# Nanobody substitutions against a DUF7674 protein

A tyrosine on one of the target's helices lay in the midst of this site, with a methionine beside it and many acidic side chains around the patch. The target was a DUF7674 domain-containing protein from Leucobacter viscericola, and the binder a 116-residue nanobody. All structures were computer models, and the binding effects were predicted from them, not measured.

Target: MRLPDDNDFIAPEDDAFIPPEDNEFCIALVKAVPALAPLMKKHLEMEEGELLSYMFLSEVARWAEENALTNTEDVRLVIDALNEGLETGEGDVPNLIAVGFGESPGLKGAVIPLLTGELREWYDYDSGITSTPPRLRSQ

Starting nanobody: EVQLVESGGGLVQAGGSLRLFCAASGFDISSYIVAWLRQAPGKRREWVALIGKRGITSYADSVKDRFTISRDNAKNTVSLQMNSLKPEDTAIYFCARFTEEAGLLWGQGTQVTVSS

Predicted starting complex, target first:
Amino acid sequence: MRLPDDNDFIAPEDDAFIPPEDNEFCIALVKAVPALAPLMKKHLEMEEGELLSYMFLSEVARWAEENALTNTEDVRLVIDALNEGLETGEGDVPNLIAVGFGESPGLKGAVIPLLTGELREWYDYDSGITSTPPRLRSQ
Amino acid sequence: EVQLVESGGGLVQAGGSLRLFCAASGFDISSYIVAWLRQAPGKRREWVALIGKRGITSYADSVKDRFTISRDNAKNTVSLQMNSLKPEDTAIYFCARFTEEAGLLWGQGTQVTVSS
């Protein structure tokens, strides 16, 4: 039996506060992009085991900015997963991505050229470059 | 000088309603994602509701359809309408905004107590 290290995935505790689909999306994102595992571990340590999904995606946005030049492949995988979530995510997931990641103050510079698809459209709208939002979320 | 101040808390019977307000000073609340969180005695804090800069909202499952978050950018406030209150809703309620650093800027909180 080995002790966990910083790169081991640690799953969040169940929490009725967070919509279940938002938790599932964040967990799947970290599994798809293992470079995010230390970020999830730190988040859960700071939040006493709770996954605060909107705040976590804002932290992912800052991570992507910090890693855009040095770990570009991992950042690209995150951007692709976020765009898949915007396209096919159920329930709250498109709102989670558009608000948590897309409105994050962490999107400052280096990551912006890597934004593609609907995620880029949300960034452009949120930053005032365009005046019409992307496709409205189903209600 | 930058602060959030919560108000509107109090004692209410189960089934009743309260409206909480979050007033921003020293900054323009329209530029930030704002959340309501709560913490009951002996429990971890939990997210209640969130509103994006453009008005997209999200709610905890436990409050969905009973609580409504809204913003009034002209008054520099965010509010939480809480209906059909239950004893389980008893907590200190905080508003918070997202920051450029990881984390939240917090208000001091307002107590909500729901008697059975």

Numbering runs sequentially along each chain, without an antibody scheme. Every substitution was made in the nanobody, on the best design so far (the incumbent).

## p.Leu50Glu

With p.Leu50Glu, predicted binding worsened sharply. Leu50, in CDR2, had rested against target Tyr54, whereas the mutant could not be placed reliably on the target. Putting a charge into that hydrophobic contact was probably costly.

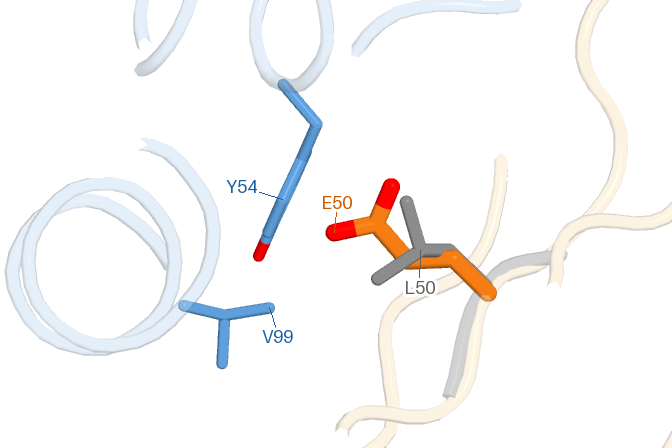
p.Leu50Glu, overlaid on the earlier pose near Tyr54 and Val99, with the old side chain gray, the new one orange and target residues blue. Throughout, dashed lines are the polar contacts of just the one model drawn; some don't hold up in repeat predictions, and the text doesn't count them.

## p.Leu50Gln

Per the model, p.Leu50Gln moved binding far below the incumbent's. Again the Tyr54 contact gave way to an uncertain pose. Glutamine is neutral, so charge alone could not explain both results; polar groups seemed unwelcome here.

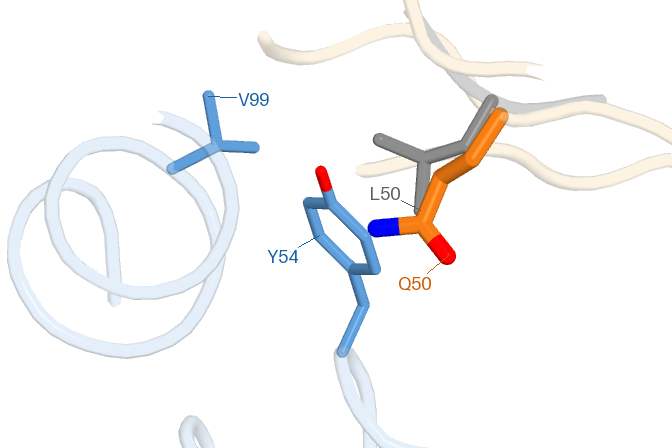
p.Leu50Gln near target Tyr54 and Val99.

## p.Leu50Phe and p.Lys53Tyr

The interface with p.Leu50Phe and p.Lys53Tyr was likely much worse than the incumbent's. Besides Leu50's contact, the pair put at risk CDR2 Lys53, which had lain against target Glu103 and hydrogen-bonded to it through its own backbone. No dependable pose emerged. Either ring might have been too bulky, but their effects could not be separated.

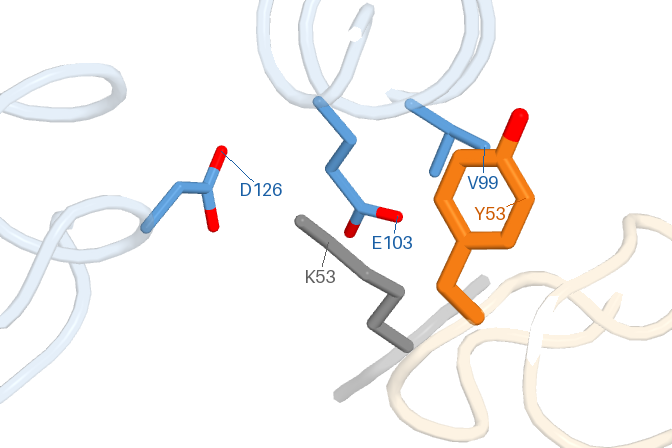
p.Lys53Tyr near target Val99, Glu103 and Asp126.

## p.Thr99Glu

Versus the incumbent, the p.Thr99Glu mutant was predicted to be the stronger binder. Both threonine and glutamate at this CDR3 position only grazed target Pro105, so the contacts did not explain the gain. This mutant became the incumbent.

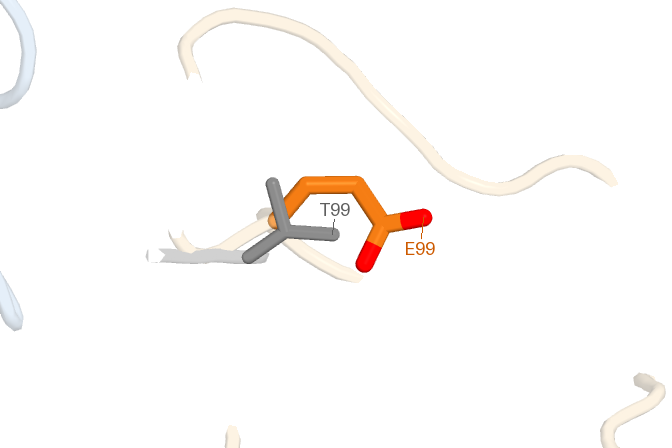
p.Thr99Glu, with no target residue close enough to be drawn.

## p.Gly52His and p.Gly103Pro

The model flagged p.Gly52His with p.Gly103Pro as a large affinity loss. Gly52 in CDR2 had brushed target Val99 and Glu103, and Gly103 in CDR3 had brushed target Met55. The mutant found no convincing pose. Histidine may have lacked room, or proline may have distorted the loop.

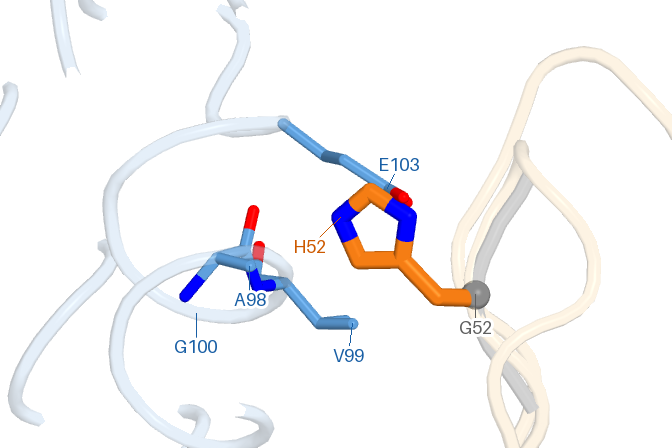
p.Gly52His, overlaid on the earlier pose near target Ala98, Val99, Gly100 and Glu103.

## p.Glu101Asp

With p.Glu101Asp, predicted binding held about steady. CDR3 Glu101 had hardly reached target Arg62, while Asp101 made a backbone hydrogen bond to it. Binder Glu100 gained a salt bridge with target Lys108, but binder Lys53 lost a hydrogen bond to the target Glu103 backbone. These changes may have cancelled, and the incumbent stayed.

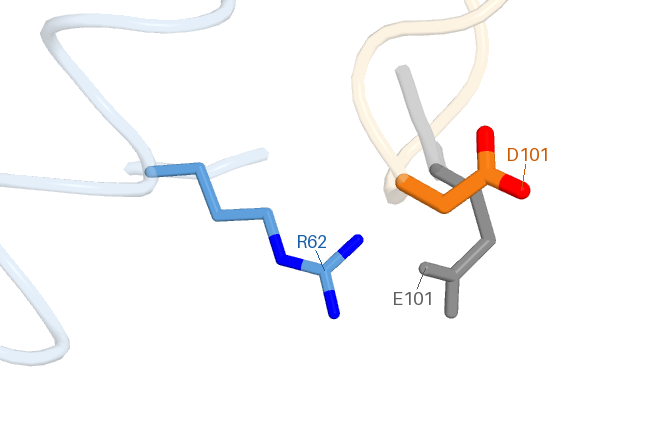
p.Glu101Asp beside target Arg62.

## p.Ser58Ala and p.Glu101Gln

Modelled binding moved downward after p.Ser58Ala and p.Glu101Gln. CDR2 Ser58 had hydrogen-bonded to target Tyr54 and Asp92; alanine kept only the packing against Tyr54. Gln101 remained marginal to target Arg62, and framework Arg44 lost its hydrogen bond to the target Glu48 backbone. The missing hydroxyl was a plausible cause, though neither substitution was tested alone.

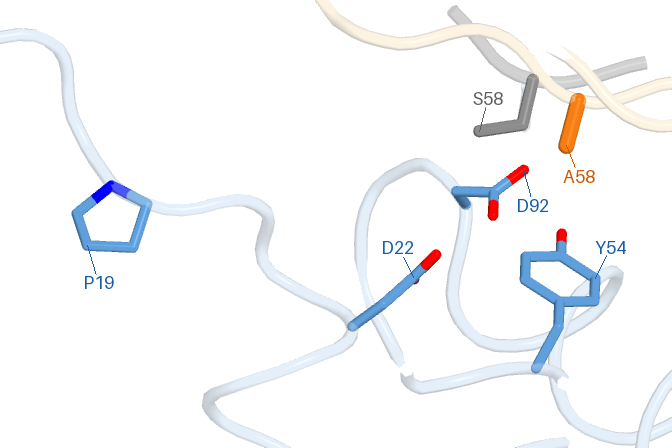
p.Ser58Ala near target Pro19, Asp22, Tyr54 and Asp92.

## p.Ile56Phe

The p.Ile56Phe interface was predicted to be far poorer than the incumbent's. CDR2 Ile56 had sat against target Asn95 and Val99. Phenylalanine kept Val99 and reached target Trp122 but left Asn95, and the Arg44 bond to target Glu48 was again lost. A compact, branched side chain apparently fitted this surface better than a flat ring.

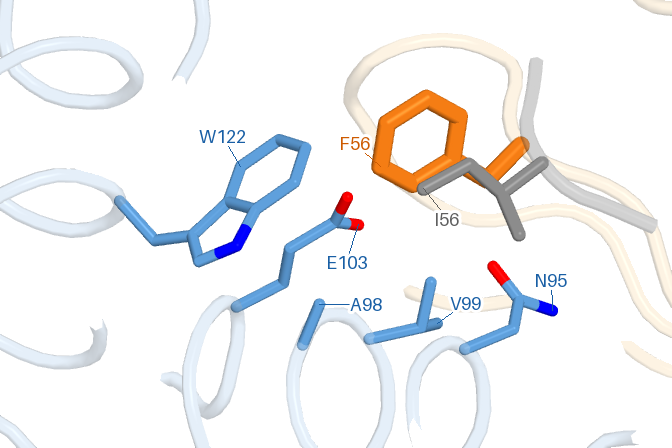
p.Ile56Phe among target Asn95, Ala98, Val99, Glu103 and Trp122.

## p.Ser58His

Against the incumbent, the p.Ser58His mutant was expected to bind more tightly. Histidine gave up serine's hydrogen bond to target Tyr54 but still packed there and still bonded to Asp92. It also reached a target loop, hydrogen-bonding to the Phe17 backbone and lying against Phe17 and Pro19. Elsewhere, binder Leu50 gained contact with Phe17, while Arg44 lost a salt bridge to target Glu13. An imidazole can both pack and hydrogen-bond, which probably suited this mixed surface. His58 was carried forward.

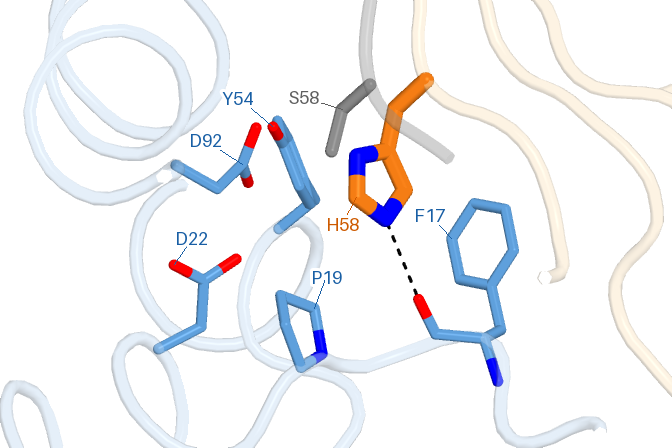
p.Ser58His among target Phe17, Pro19, Asp22, Tyr54 and Asp92.

## p.Glu101Asp and p.Gly103Ser

The model marked p.Glu101Asp with p.Gly103Ser as an affinity gain. Like the residues they replaced, Asp101 only skimmed target Arg62 and Ser103 only skimmed target Met55. Binder Glu100 gained packing against target Lys108, while binder Phe98 left target Tyr54. Those shifts offered no clear explanation. Asp101 alone had been neutral, but before His58 was present, so serine could not safely take the credit. Both joined the incumbent.

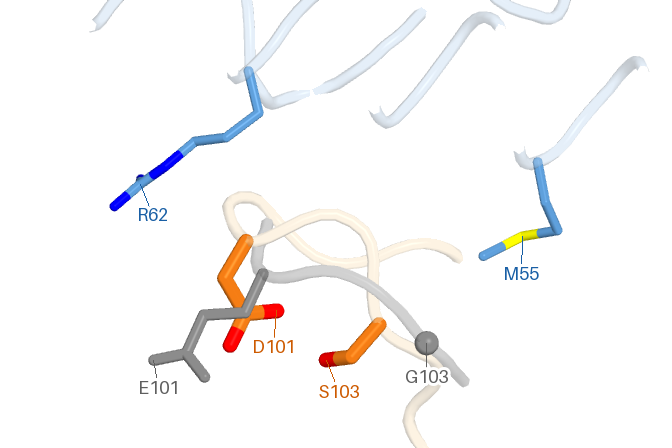
p.Glu101Asp and p.Gly103Ser near target Met55 and Arg62.

## p.Gly52Leu

With p.Gly52Leu, computed binding deteriorated severely. Glycine's light contact with target Val99 and Glu103 was replaced by an unresolved pose. Together with the earlier histidine mutant, this suggested too little space for a large side chain.

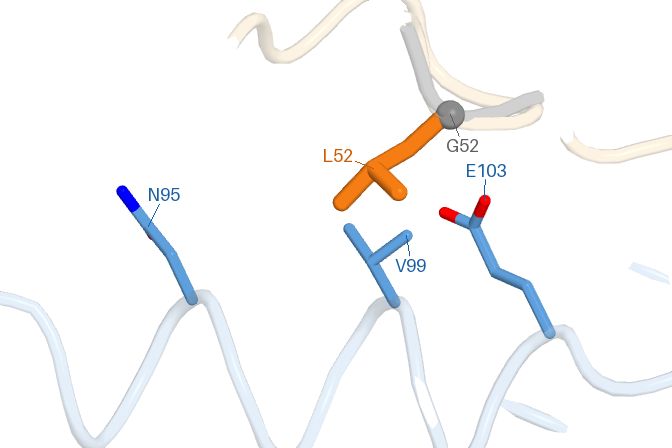
p.Gly52Leu, overlaid on the earlier pose near target Asn95, Val99 and Glu103.

## p.Glu99Thr

Per the model, the reversion p.Glu99Thr moved binding neither clearly up nor down. Either residue stayed at the fringe of target Pro105. Binder Glu100 lost its salt bridge with target Lys108, while binder Tyr32 picked up Pro105 and Phe98 regained target Tyr54. Glu99 was retained, although its earlier advantage apparently depended on the surrounding sequence.

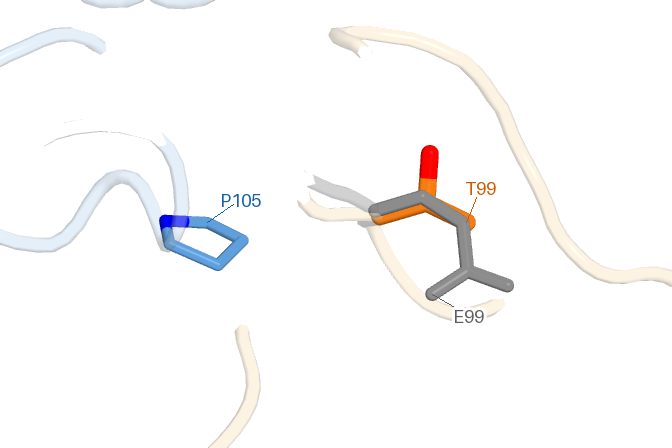
p.Glu99Thr near target Pro105.

## p.Arg54Gly and p.Leu104Phe

The interface with p.Arg54Gly and p.Leu104Phe was likely far weaker than the incumbent's. CDR2 Arg54 had formed salt bridges with target Glu103 and Asp126 and leaned on Trp122; glycine scarcely met Glu103. CDR3 position 104 contacted target Met55 with either side chain. Binder Arg44, Trp47 and Leu50 also lost contacts. Removing a positive charge from an acidic patch was the likelier cause, but phenylalanine could not be cleared.

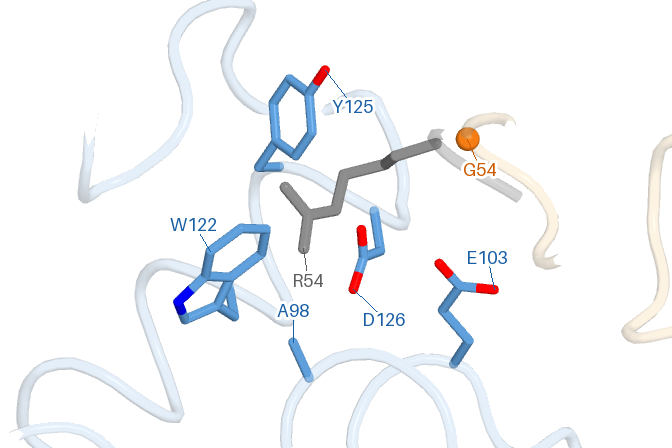
p.Arg54Gly near target Ala98, Glu103, Trp122, Tyr125 and Asp126.

## p.Ile33Leu

Versus the incumbent, the p.Ile33Leu mutant was predicted to be a much weaker binder. Both isomers at this CDR1 position lay against target Val99 and Glu103, and binder Arg54 even added contact with target Tyr125. The contacts did not account for the drop; isoleucine's β-branched shape may have mattered.

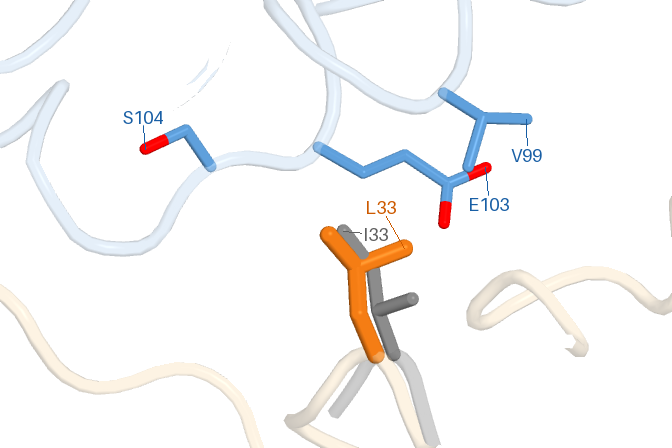
p.Ile33Leu beside target Val99, Glu103 and Ser104.

## p.His58Ser

The model flagged the reversion p.His58Ser as an affinity loss. Serine hydrogen-bonded to target Tyr54 and Asp92 but no longer reached Phe17 or Pro19, and binder Leu50 also lost Phe17. Arg44's restored salt bridge with target Glu13 apparently did not compensate. This supported histidine in a second background, and the incumbent stayed.

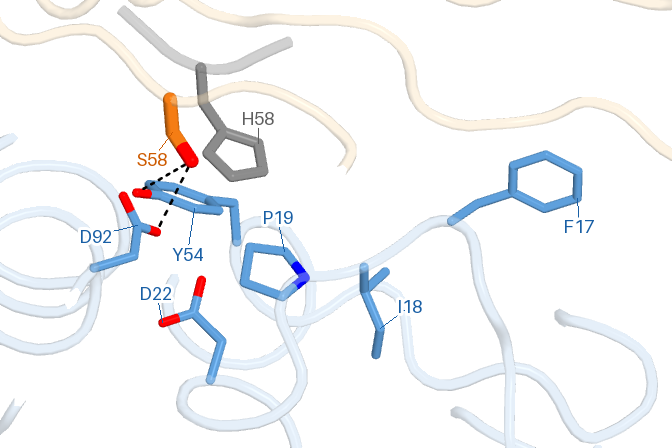
p.His58Ser among target Phe17, Ile18, Pro19, Asp22, Tyr54 and Asp92.

## The final design

The best design carried p.Ser58His, p.Thr99Glu, p.Glu101Asp and p.Gly103Ser. It had a confidently modelled interface and was predicted to bind far better than the starting nanobody.

Final nanobody: EVQLVESGGGLVQAGGSLRLFCAASGFDISSYIVAWLRQAPGKRREWVALIGKRGITHYADSVKDRFTISRDNAKNTVSLQMNSLKPEDTAIYFCARFEEDASLLWGQGTQVTVSS

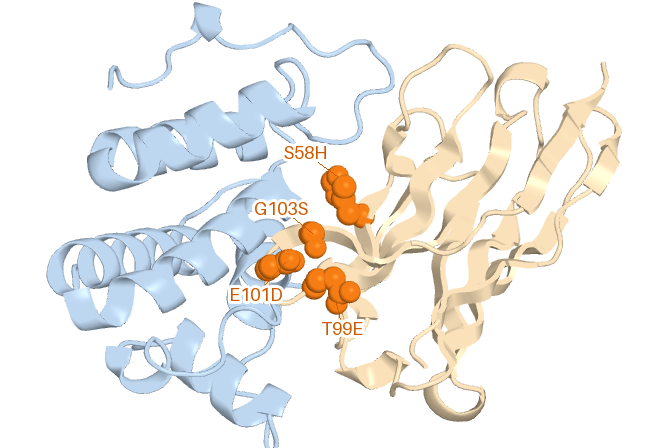
The final complex, with the target pale blue, the binder pale orange and the substituted side chains as orange spheres.

## What this target wants

The predictions favored a closely fitted hydrophobic center: binder Leu50 against target Phe17 and Tyr54, and binder Ile33 and Ile56 against target Val99, with glycine at binder position 52. Binder Trp47, Phe98 and Leu104 covered target Met55. At binder position 58 they favored histidine, which linked the target's Phe17 loop to Tyr54 and Asp92.

Around that center, the models paired opposite charges: binder Arg54 with target Glu103 and Asp126, Arg44 with Glu48 and Glu50, and Glu100 with Lys108. None of these was tested by a single substitution. Binder positions 99, 101 and 103 were peripheral and gave less transferable guidance.

The predictions argued against polar residues at binder position 50, bulk at 52, phenylalanine at 56 and even leucine at 33, and gave reason for caution about removing Arg54.